# Variants of an antibody Fv against a 2Fe-2S ferredoxin

The target was a 2Fe-2S ferredoxin from Alphaproteobacteria.

Target sequence: MTHVTVTFIKHDSDELVTTTAPGVSLLQLAQEEGLDIEGACEGNMACSTCHMIIDREHFAQLPEASEEEEEMLDLAPGLTSTSRLGCQVIVSEDMDGMRVKLPKESRNMMGF

Starting Fv, numbered sequentially along each chain: VH: QVQLQESGPGLVKPSETLSLTCTVSGFSSSIILVHWVRQAPGKGLEWLGVIANFGTTFYNTPFTSRLTISVDTSKNQFSLKLSSVTAADTAVYYCARVGYRGPTHWGQGTLVTVSS VL: EIVLTQSPDFQSVTPKEKVTITCRASQSVDYALHWYQQKPDQSPKLLIKHTDELESGIPSRFSGSGSGTDFTLTINSLEAEDAATYYCQQSETYPRTFGQGTKLEIK

Here is the predicted structure of the unmutated complex.
């Protein structure tokens, strides 16, 4: 079985090292590993609560975000040049060793 | 390519409501955000607010009591209403689409003059 | 609300010279700082997004730098067509805010 290692960096700088098979989203992986990340739009991109900050090396290799993702990111607080919506990033073998920072603040723009 | 065009009356009397529309075309995304920005003659840019086509809005703080931004999805039209206007509300009004990393598109702007 | 203060308010410059414009934020905006150019009677035009990412179609003589609260727009080898007003804008939080503007004129 191919396993991919993804490290989540929490706001307080604590790290959570995870492993998974390809095919799950970063949001699903984070939730399955016990991170308290709201997925209020259930992965449909109707909100920005799964905002995640990807390390620059792996970000450059990701498939481009859709126009919909780019519009929803405009609503998220704490954006960086390597921000993605975690529900839209599907783990693949190319992501082994990827580091993902969780922002201080998240909000559900559908319900705010 | 996305195109935005502002329209509405160029002259509004004091104490009345300024009403503008922004017609957006050329987008294929199911999600679009439209920002409103104004510029008084000879002055800087002032952000007014944003609306997503699913209805979520944010307003600049000074305008929360007077400003309403809305969308009519059946017409691809975004509307701005500013109540109780004074001469200080005289400005060129822009609507804009701003993608976080995607291209930006601005309307040409429309001058609204508040005068008796 | 995050206040952006630009410096200088205006500057008269000679073609081919290097120009720097600064933008200081009242609190950190991380890298969410963008630069616009506006010529008379025209809509604003995005030059640089996210501190240092040059927008497509913008000449390479424009560059940006900084982080947190202090940002700089640089024009290397100024061209006559660069006479305009320049604005910084932050997207760290809502409301979005603009700097007061810097007007560049050609000597």
């Amino acid at each position: 079985m191919t396993h991919v290692t993804v490290t989540f960096i929490k706001h307080d700088s604590d790290e959570l090292v995870t492993t998974t098979a390809p095919g799950v989203s970063l949001l699903q992986l984070a939730q399955e590993e016990g991170l308290d990340i709201e997925g209020a739009c259930e992965g449909n991109m109707a909100c920005s609560t799964c905002h995640m900050i990807i390390d620059r090396e792996h970000f450059a290799q990701l498939p481009e975000a859709s126009e919909e993702e780019e519009e929803m990111l405009d609503l998220a607080p704490g954006l960086t040049s390597t921000s993605r919506l975690g529900c839209q990033v599907i783990v693949s073998e190319d992501m082994d060793g990827m580091r993902v920072k969780l922002p201080k603040e998240s909000r559900n723009m559908m319900g705010f | 390519q996305v195109q935005l065009q502002e329209s509405g009356p160029g002259l509004v009397k004091p104490s009345e409501t300024l009403s503008l529309t922004c017609t957006v075309s050329g987008f294929s995304s199911s999600i679009i955000l439209v920002h409103w920005v104004r510029q008084a003659p000879g002055k800087g840019l002032e952000w007014l607010g944003v609306i997503a086509n699913f209805g979520t809005t944010f307003y600049n703080t000074p305008f929360t009591s007077r400003l309403t931004i809305s969308v009519d999805t059946s017409k691809n039209q975004f509307s701005l209403k500013l109540s109780s206007v004074t001469a200080a509300d005289t400005a060129v009004y822009y609507c804009a689409r701003v993608g976080y990393r995607g291209p930006t598109h601005w309307g040409q702007g429309t001058l609204v003059t508040v005068s008796s | 609300e995050i206040v952006l203060t630009q410096s200088p308010d205006f500057q008269s410059v000679t073609p081919k010279e290097k120009v720097t414009i600064t933008c200081r934020a009242s609190q950190s905006v991380d890298y969410a700082l963008h630069w616009y150019q506006q010529k008379p009677d025209q809509s604003p035009k995005l030059l640089i997004k996210h501190t240092d990412e040059l927008e497509s179609g913008i000449p390479s003589r424009f560059s940006g730098s900084g982080s947190g609260t202090d940002f700089t727009l640089t024009i290397n080898s100024l061209e006559a067509e660069d006479a305009a007003t320049y604005y910084c804008q932050q997207s760290e939080t809502y409301p979005r805010t603009f700097g007061q503007g810097t007007k560049l004129e050609i000597k």

All structures and binding outcomes described here were predicted by computation, and none was measured.

## Heavy Leu33→Val / heavy Gly99→His / light Tyr31→Glu

The starting design served as the first parent sequence. Heavy Leu33, in CDR-H1, lay against Glu71, Asp74 and Leu75 on a target helix, while heavy Gly99 and light Tyr31 made no consistent contact. The variant outperformed the start in silico and became the parent sequence, with all three edits carried forward.

Heavy Val33 kept target Glu71 and Leu75 but released Asp74, heavy His99 grazed the helix, and light Glu31 stayed unengaged. Heavy Val50 and light Tyr94 gained contacts with target Leu75, as did light Ser91 with target Gly78. The Fv may have settled more closely, although no single edit could be credited.

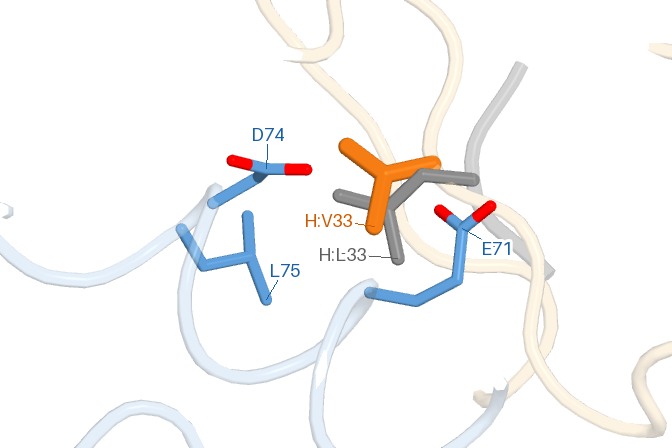
Heavy Leu33→Val, with the old side chain in gray, the new one in orange, and target Glu71, Asp74 and Leu75 in blue. The close-ups each come from a single predicted structure, whose polar contacts are dashed; some don't hold up in repeat predictions, and the text doesn't count them.

## Heavy Phe54→Met

In CDR-H2, heavy Phe54 rested on target Met72 and Met110. Predicted binding was essentially unchanged by methionine, and the parent sequence was kept. The new side chain reached only target Met72, suggesting that a flexible hydrophobic group could stand in for the ring.

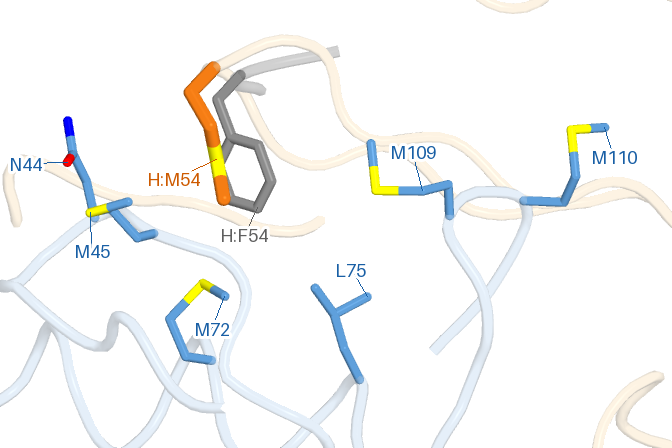
Heavy Phe54→Met near target Met45, Met72, Met109 and Met110.

## Heavy Arg101→Trp / light Ser91→Val / light Tyr94→Lys

Heavy Arg101, in CDR-H3, formed a salt bridge with target Glu70 and hydrogen bonds to the target backbone at Ser81 and Ser83. In CDR-L3, light Ser91 paired backbones with target Gly78, and light Tyr94 touched target Leu75, Pro77 and Arg107. The combination was predicted to be deleterious and was dropped.

Tryptophan replaced the polar bonds with packing, valine lost target Gly78, and lysine bonded to the target backbone but left Pro77 and Arg107. Any of these losses could have contributed.

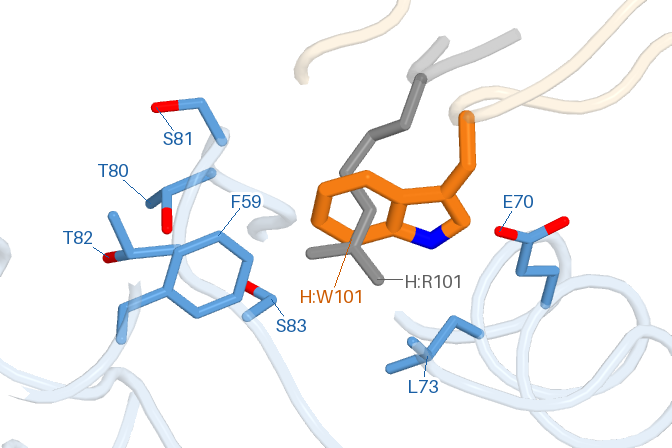
Heavy Arg101→Trp beside target Glu70, Leu73, Ser81 and Ser83.

## Heavy Val33→His

Heavy Val33 contacted target Glu71 and Leu75, bonding to the former through its own backbone. Histidine was predicted to be neutral and was not adopted. It added a hydrogen bond to target Glu71 and contact with Asp74, gains perhaps offset by the cost of burying a polar ring.

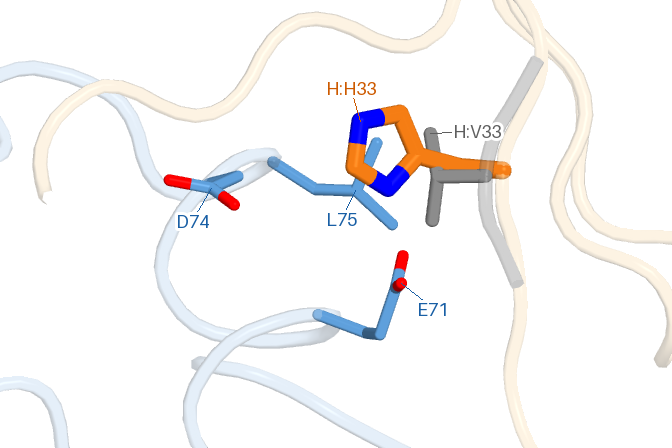
Heavy Val33→His against target Glu71, Asp74 and Leu75.

## Heavy Ile31→Glu / light Asp30→Arg / light Tyr94→Val

Heavy Ile31 lay across target Glu68, Glu71 and Met72, light Tyr94 covered target Leu75 and Pro77, and light Asp30 had no regular partner. Predicted binding was greatly reduced, and the edits were discarded.

The complex could not be modelled reliably, so no new contacts could be assigned. Repulsion between heavy Glu31 and the acidic helix was one plausible cause, and loss of the light-chain ring another.

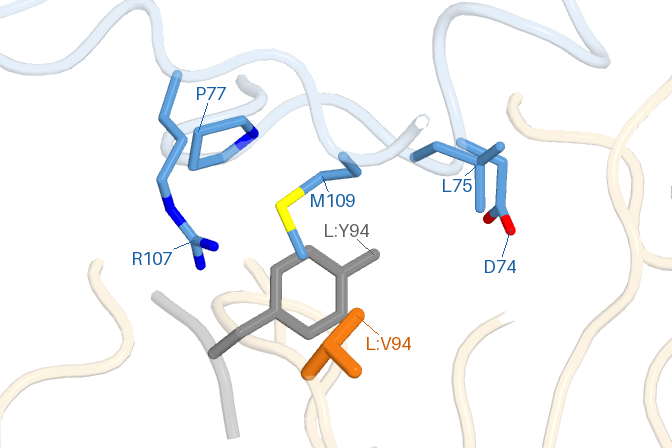
Light Tyr94→Val with target Leu75, Pro77 and Arg107.

## Heavy Ile31→Val / heavy Thr56→Ile / heavy His99→Gly

Heavy Ile31 sat on the target helix, which heavy His99 only brushed, and heavy Thr56 bonded to the backbone of target Met109. This variant roughly matched the parent sequence in silico and did not replace it.

Valine preserved the partners of heavy Ile31, while heavy Ile56 traded the hydrogen bond for contact with target Met110. Glycine remained marginally in touch with target Asp74. Each change appeared tolerable, although opposing effects could have cancelled.

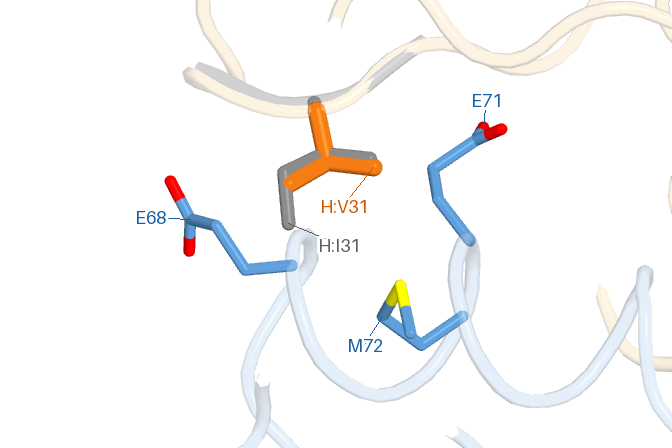
Heavy Ile31→Val over target Glu68, Glu71 and Met72.

## Heavy Ser29→Gly / heavy Ile31→Val / heavy Tyr100→Gly

Heavy Ser29 touched and hydrogen-bonded to target Glu67, heavy Ile31 spanned target Glu68, Glu71 and Met72, and heavy Tyr100 leaned on target Leu79. The variant underperformed in silico and was set aside.

Both glycines made only faint contact, and valine no longer reached target Glu68. Because valine had been tolerated in another combination, lost packing and added flexibility from the glycines seemed the likelier explanation.

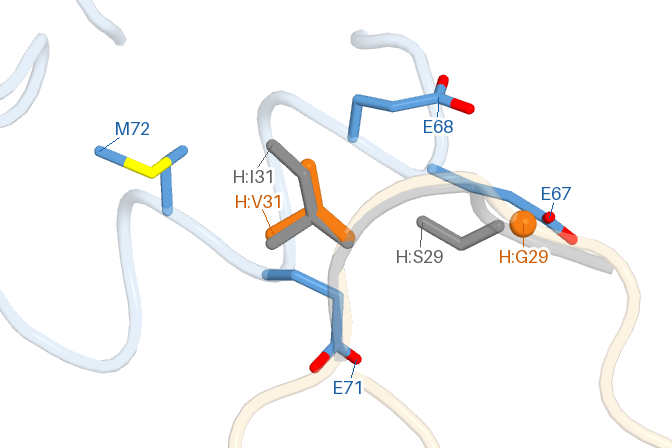
Heavy Ser29→Gly / heavy Ile31→Val along target Glu67, Glu68, Glu71 and Met72.

## Heavy Ile31→Trp / heavy Arg101→Ser / light Ser28→Tyr

Heavy Ile31 contacted target Glu68, Glu71 and Met72, and heavy Arg101 engaged target Glu70, Ser81 and Ser83; light Ser28 had no lasting contact. With these edits predicted binding was reduced, so the parent sequence stood.

Tryptophan retained only target Glu71, serine touched only target Glu70, and tyrosine found no partner. The bulky indole may have fitted the helix poorly, but its effect could not be separated from the others.

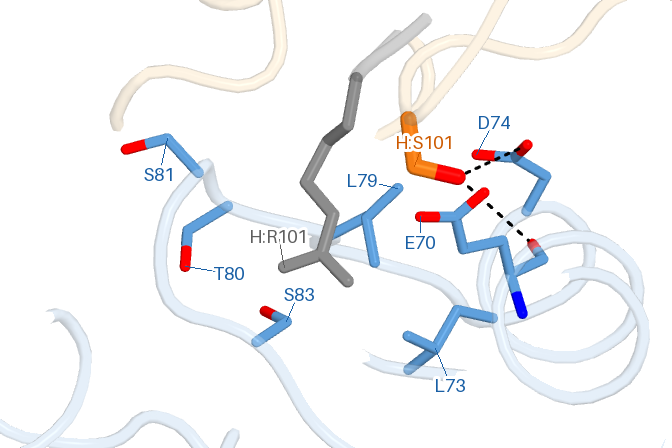
Heavy Arg101→Ser near target Glu70, Ser81 and Ser83.

## Heavy Val33→His / light Ser91→Met / light Glu92→Met

Heavy Val33 lay against target Glu71 and Leu75, while light Ser91 and Glu92 both made backbone hydrogen bonds with target Gly78. Together the edits were predicted to be deleterious, and none was kept.

The bonds to target Gly78 survived, and light Met92 reached target Lys104. However, heavy Val50 and light Tyr94 lost their packing against target Leu75, and light Arg96 its bond to the target Asp74 backbone. As histidine alone had been neutral, the methionines, by themselves or together with it, probably disturbed the fit.

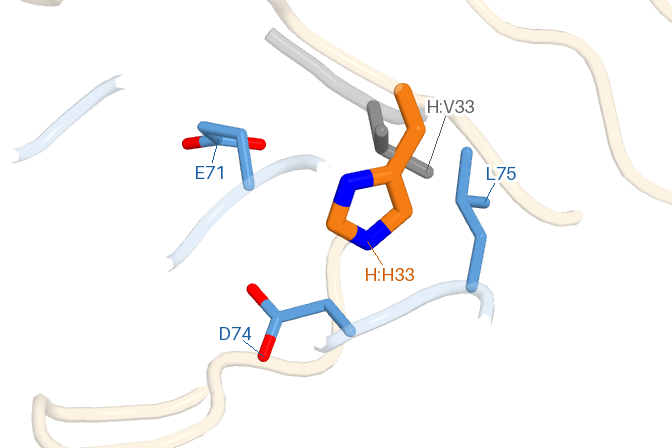
Heavy Val33→His beside target Glu71, Asp74 and Leu75.

## Heavy Tyr100→Ile

Heavy Tyr100 contacted Leu79 in the target loop following the helix. Isoleucine left predicted binding about the same, and tyrosine was retained. The new residue kept target Leu79, added Leu73 and bonded through its backbone to target Asp74. Hydrophobic bulk therefore seemed sufficient without an aromatic ring.

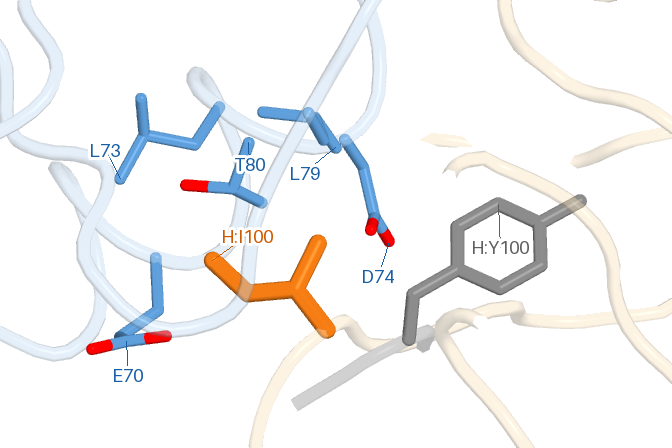
Heavy Tyr100→Ile among target Leu73, Asp74 and Leu79.

## Heavy Val33→Leu / heavy Thr56→Ile / heavy His99→Gly

In the parent sequence, heavy Val33 touched target Glu71 and Leu75, heavy Thr56 bonded to target Met109, and heavy His99 skimmed the helix. The variant underperformed in silico and was not taken forward.

Leucine again met target Asp74, and the contacts that heavy Val50, light Ser91 and light Tyr94 had gained in the first variant disappeared. The other two edits had been tolerated alongside heavy Ile31→Val, which pointed to leucine without isolating it. Since histidine also fitted at heavy position 33, shape may have mattered more than size.

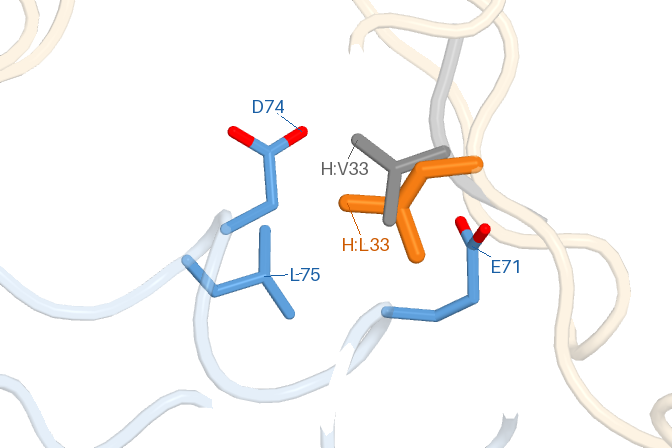
Heavy Val33→Leu facing target Glu71, Asp74 and Leu75.

## Heavy Ile31→Ser

Heavy Ile31 covered target Glu68, Glu71 and Met72. Serine alone reduced predicted binding and was rejected. It scarcely reached target Glu71, and neighbouring heavy Ser29 and Ser30 lost contacts with target Glu67 and Glu68. A branched aliphatic side chain probably steadied CDR-H1 by packing against methionine and the nonpolar stems of the glutamates.

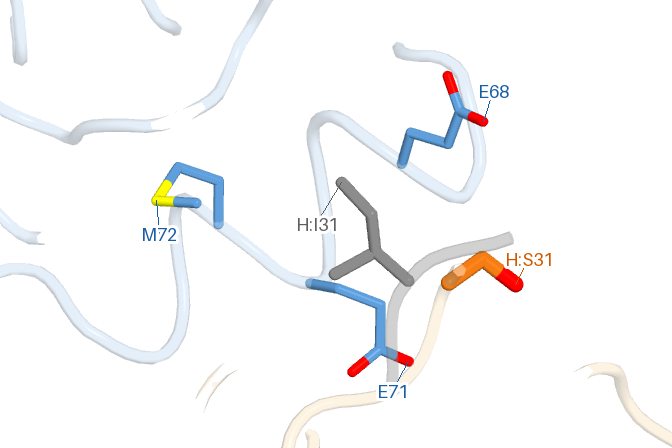
Heavy Ile31→Ser above target Glu68, Glu71 and Met72.

## Light Tyr94→Leu

Light Tyr94 bonded to the backbone of target Leu75 and lay against target Leu75, Pro77 and Arg107. Leucine was predicted to be deleterious, leaving the parent sequence in place.

It exchanged all these partners for target Phe112, while heavy Val50 lost target Leu75 and light Ser91 lost target Gly78. Hydrophobicity alone apparently could not replace a ring that both packed and hydrogen-bonded.

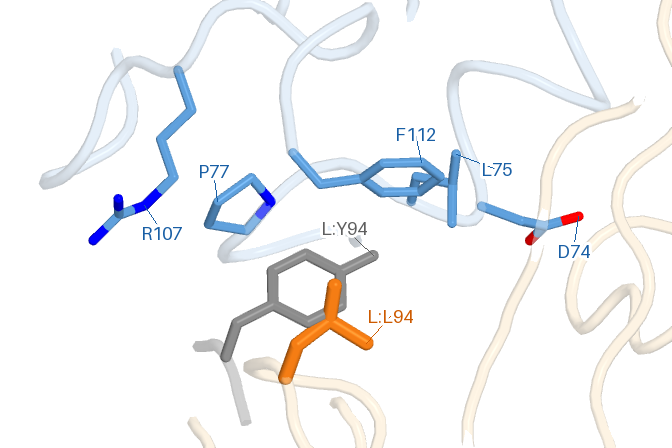
Light Tyr94→Leu with target Leu75, Pro77, Arg107 and Phe112.

## Heavy Arg101→Gly

Heavy Arg101 paired with the charge of target Glu70 and bonded to the target backbone at Ser81 and Ser83. Predicted binding was improved by glycine, and this variant became the parent sequence.

Glycine only grazed target Glu70 and Asp74, and heavy Val33 lost its hold on target Glu71, so these changes did not explain the gain. Glycine may have let CDR-H3 adopt a more favorable conformation, since heavy His99 now bonded to target Glu70 and Asp74. Tryptophan and serine, tried only in combinations, would not have offered the same backbone freedom.

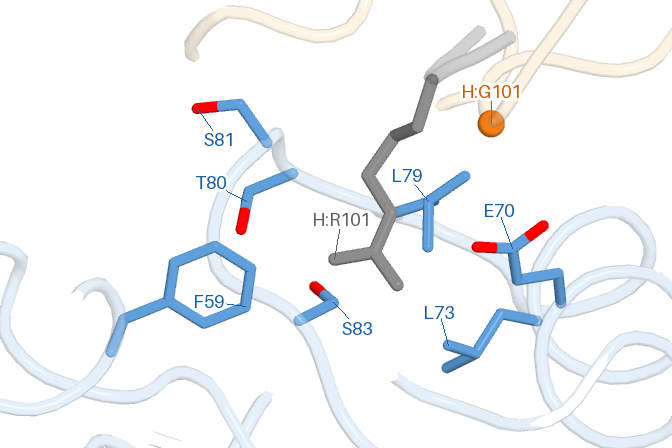
Heavy Arg101→Gly next to target Glu70, Ser81 and Ser83.

## Light Tyr94→Arg

In the new parent sequence, light Tyr94 rested on target Leu75 and Pro77 and bonded to the Leu75 backbone. The arginine variant underperformed in silico and was discarded.

The hydrogen bond persisted without the packing. Target Asp74 also lost heavy His99 and Tyr100 as partners, while gaining heavy Val33 and His35. As with the other replacements here, the result was consistent with a need for the flat tyrosine ring.

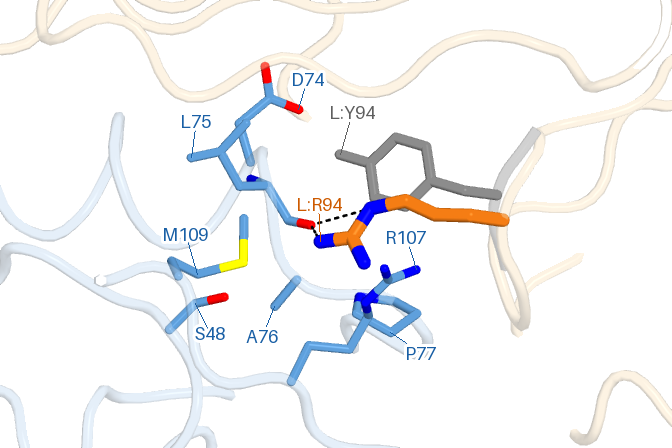
Light Tyr94→Arg near target Asp74, Leu75 and Pro77.

## Light Ala32→Val

Light Ala32, in CDR-L1, made marginal contact with target Leu79. Valine was predicted to be neutral, so alanine stayed. The larger side chain met target Gly78, but light His50 lost target Leu79, plausibly an even exchange.

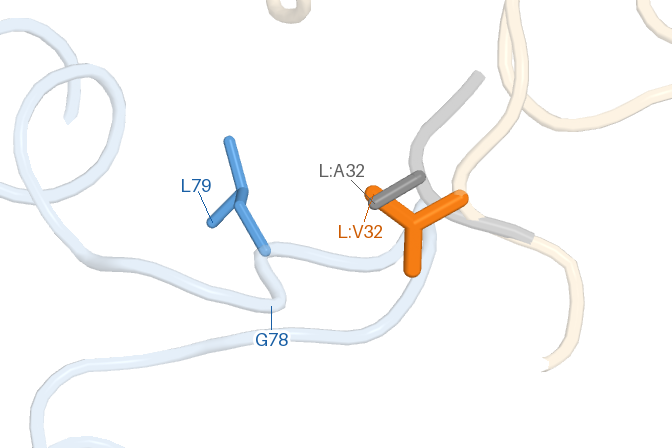
Light Ala32→Val beside target Gly78 and Leu79.

## Heavy Leu33→Val / heavy Gly99→His / heavy Arg101→Gly / light Tyr31→Glu

The best design carried these four edits and far outperformed the start in silico, although its interface was predicted with only moderate confidence.

Final sequence: VH: QVQLQESGPGLVKPSETLSLTCTVSGFSSSIIVVHWVRQAPGKGLEWLGVIANFGTTFYNTPFTSRLTISVDTSKNQFSLKLSSVTAADTAVYYCARVHYGGPTHWGQGTLVTVSS VL: EIVLTQSPDFQSVTPKEKVTITCRASQSVDEALHWYQQKPDQSPKLLIKHTDELESGIPSRFSGSGSGTDFTLTINSLEAEDAATYYCQQSETYPRTFGQGTKLEIK

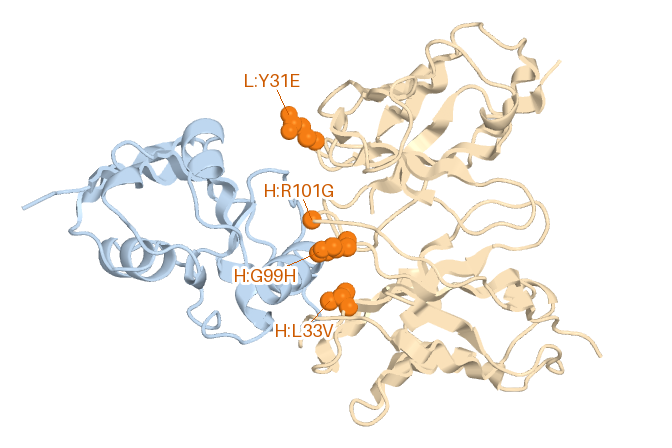
The final complex, with the target in pale blue, the binder in pale orange and the side chains that differ from the start as orange spheres.

The predictions favored a binder that held both the target's acidic helix, from Glu67 to Leu75, and the following loop through Ser81. On the helix, they favored a branched aliphatic residue at heavy 31, probably valine over leucine at heavy 33, and a hydrophobic side chain at heavy 54. Heavy Arg97 and His99 supplied polar partners for the target's carboxylates, and glycine was preferred at heavy 101 despite the salt bridge it gave up. Toward the loop, they favored tyrosine at light 94, hydrophobic bulk at heavy 100, and backbone pairing of light 91 and 92 with target Gly78.

The predictions argued against serine at heavy 31 and against leucine or arginine at light 94. Less certainly, because the edits came in combinations, they also disfavored acidic or very bulky residues at heavy 31, glycine at heavy 29 and 100, and methionine at light 91 and 92.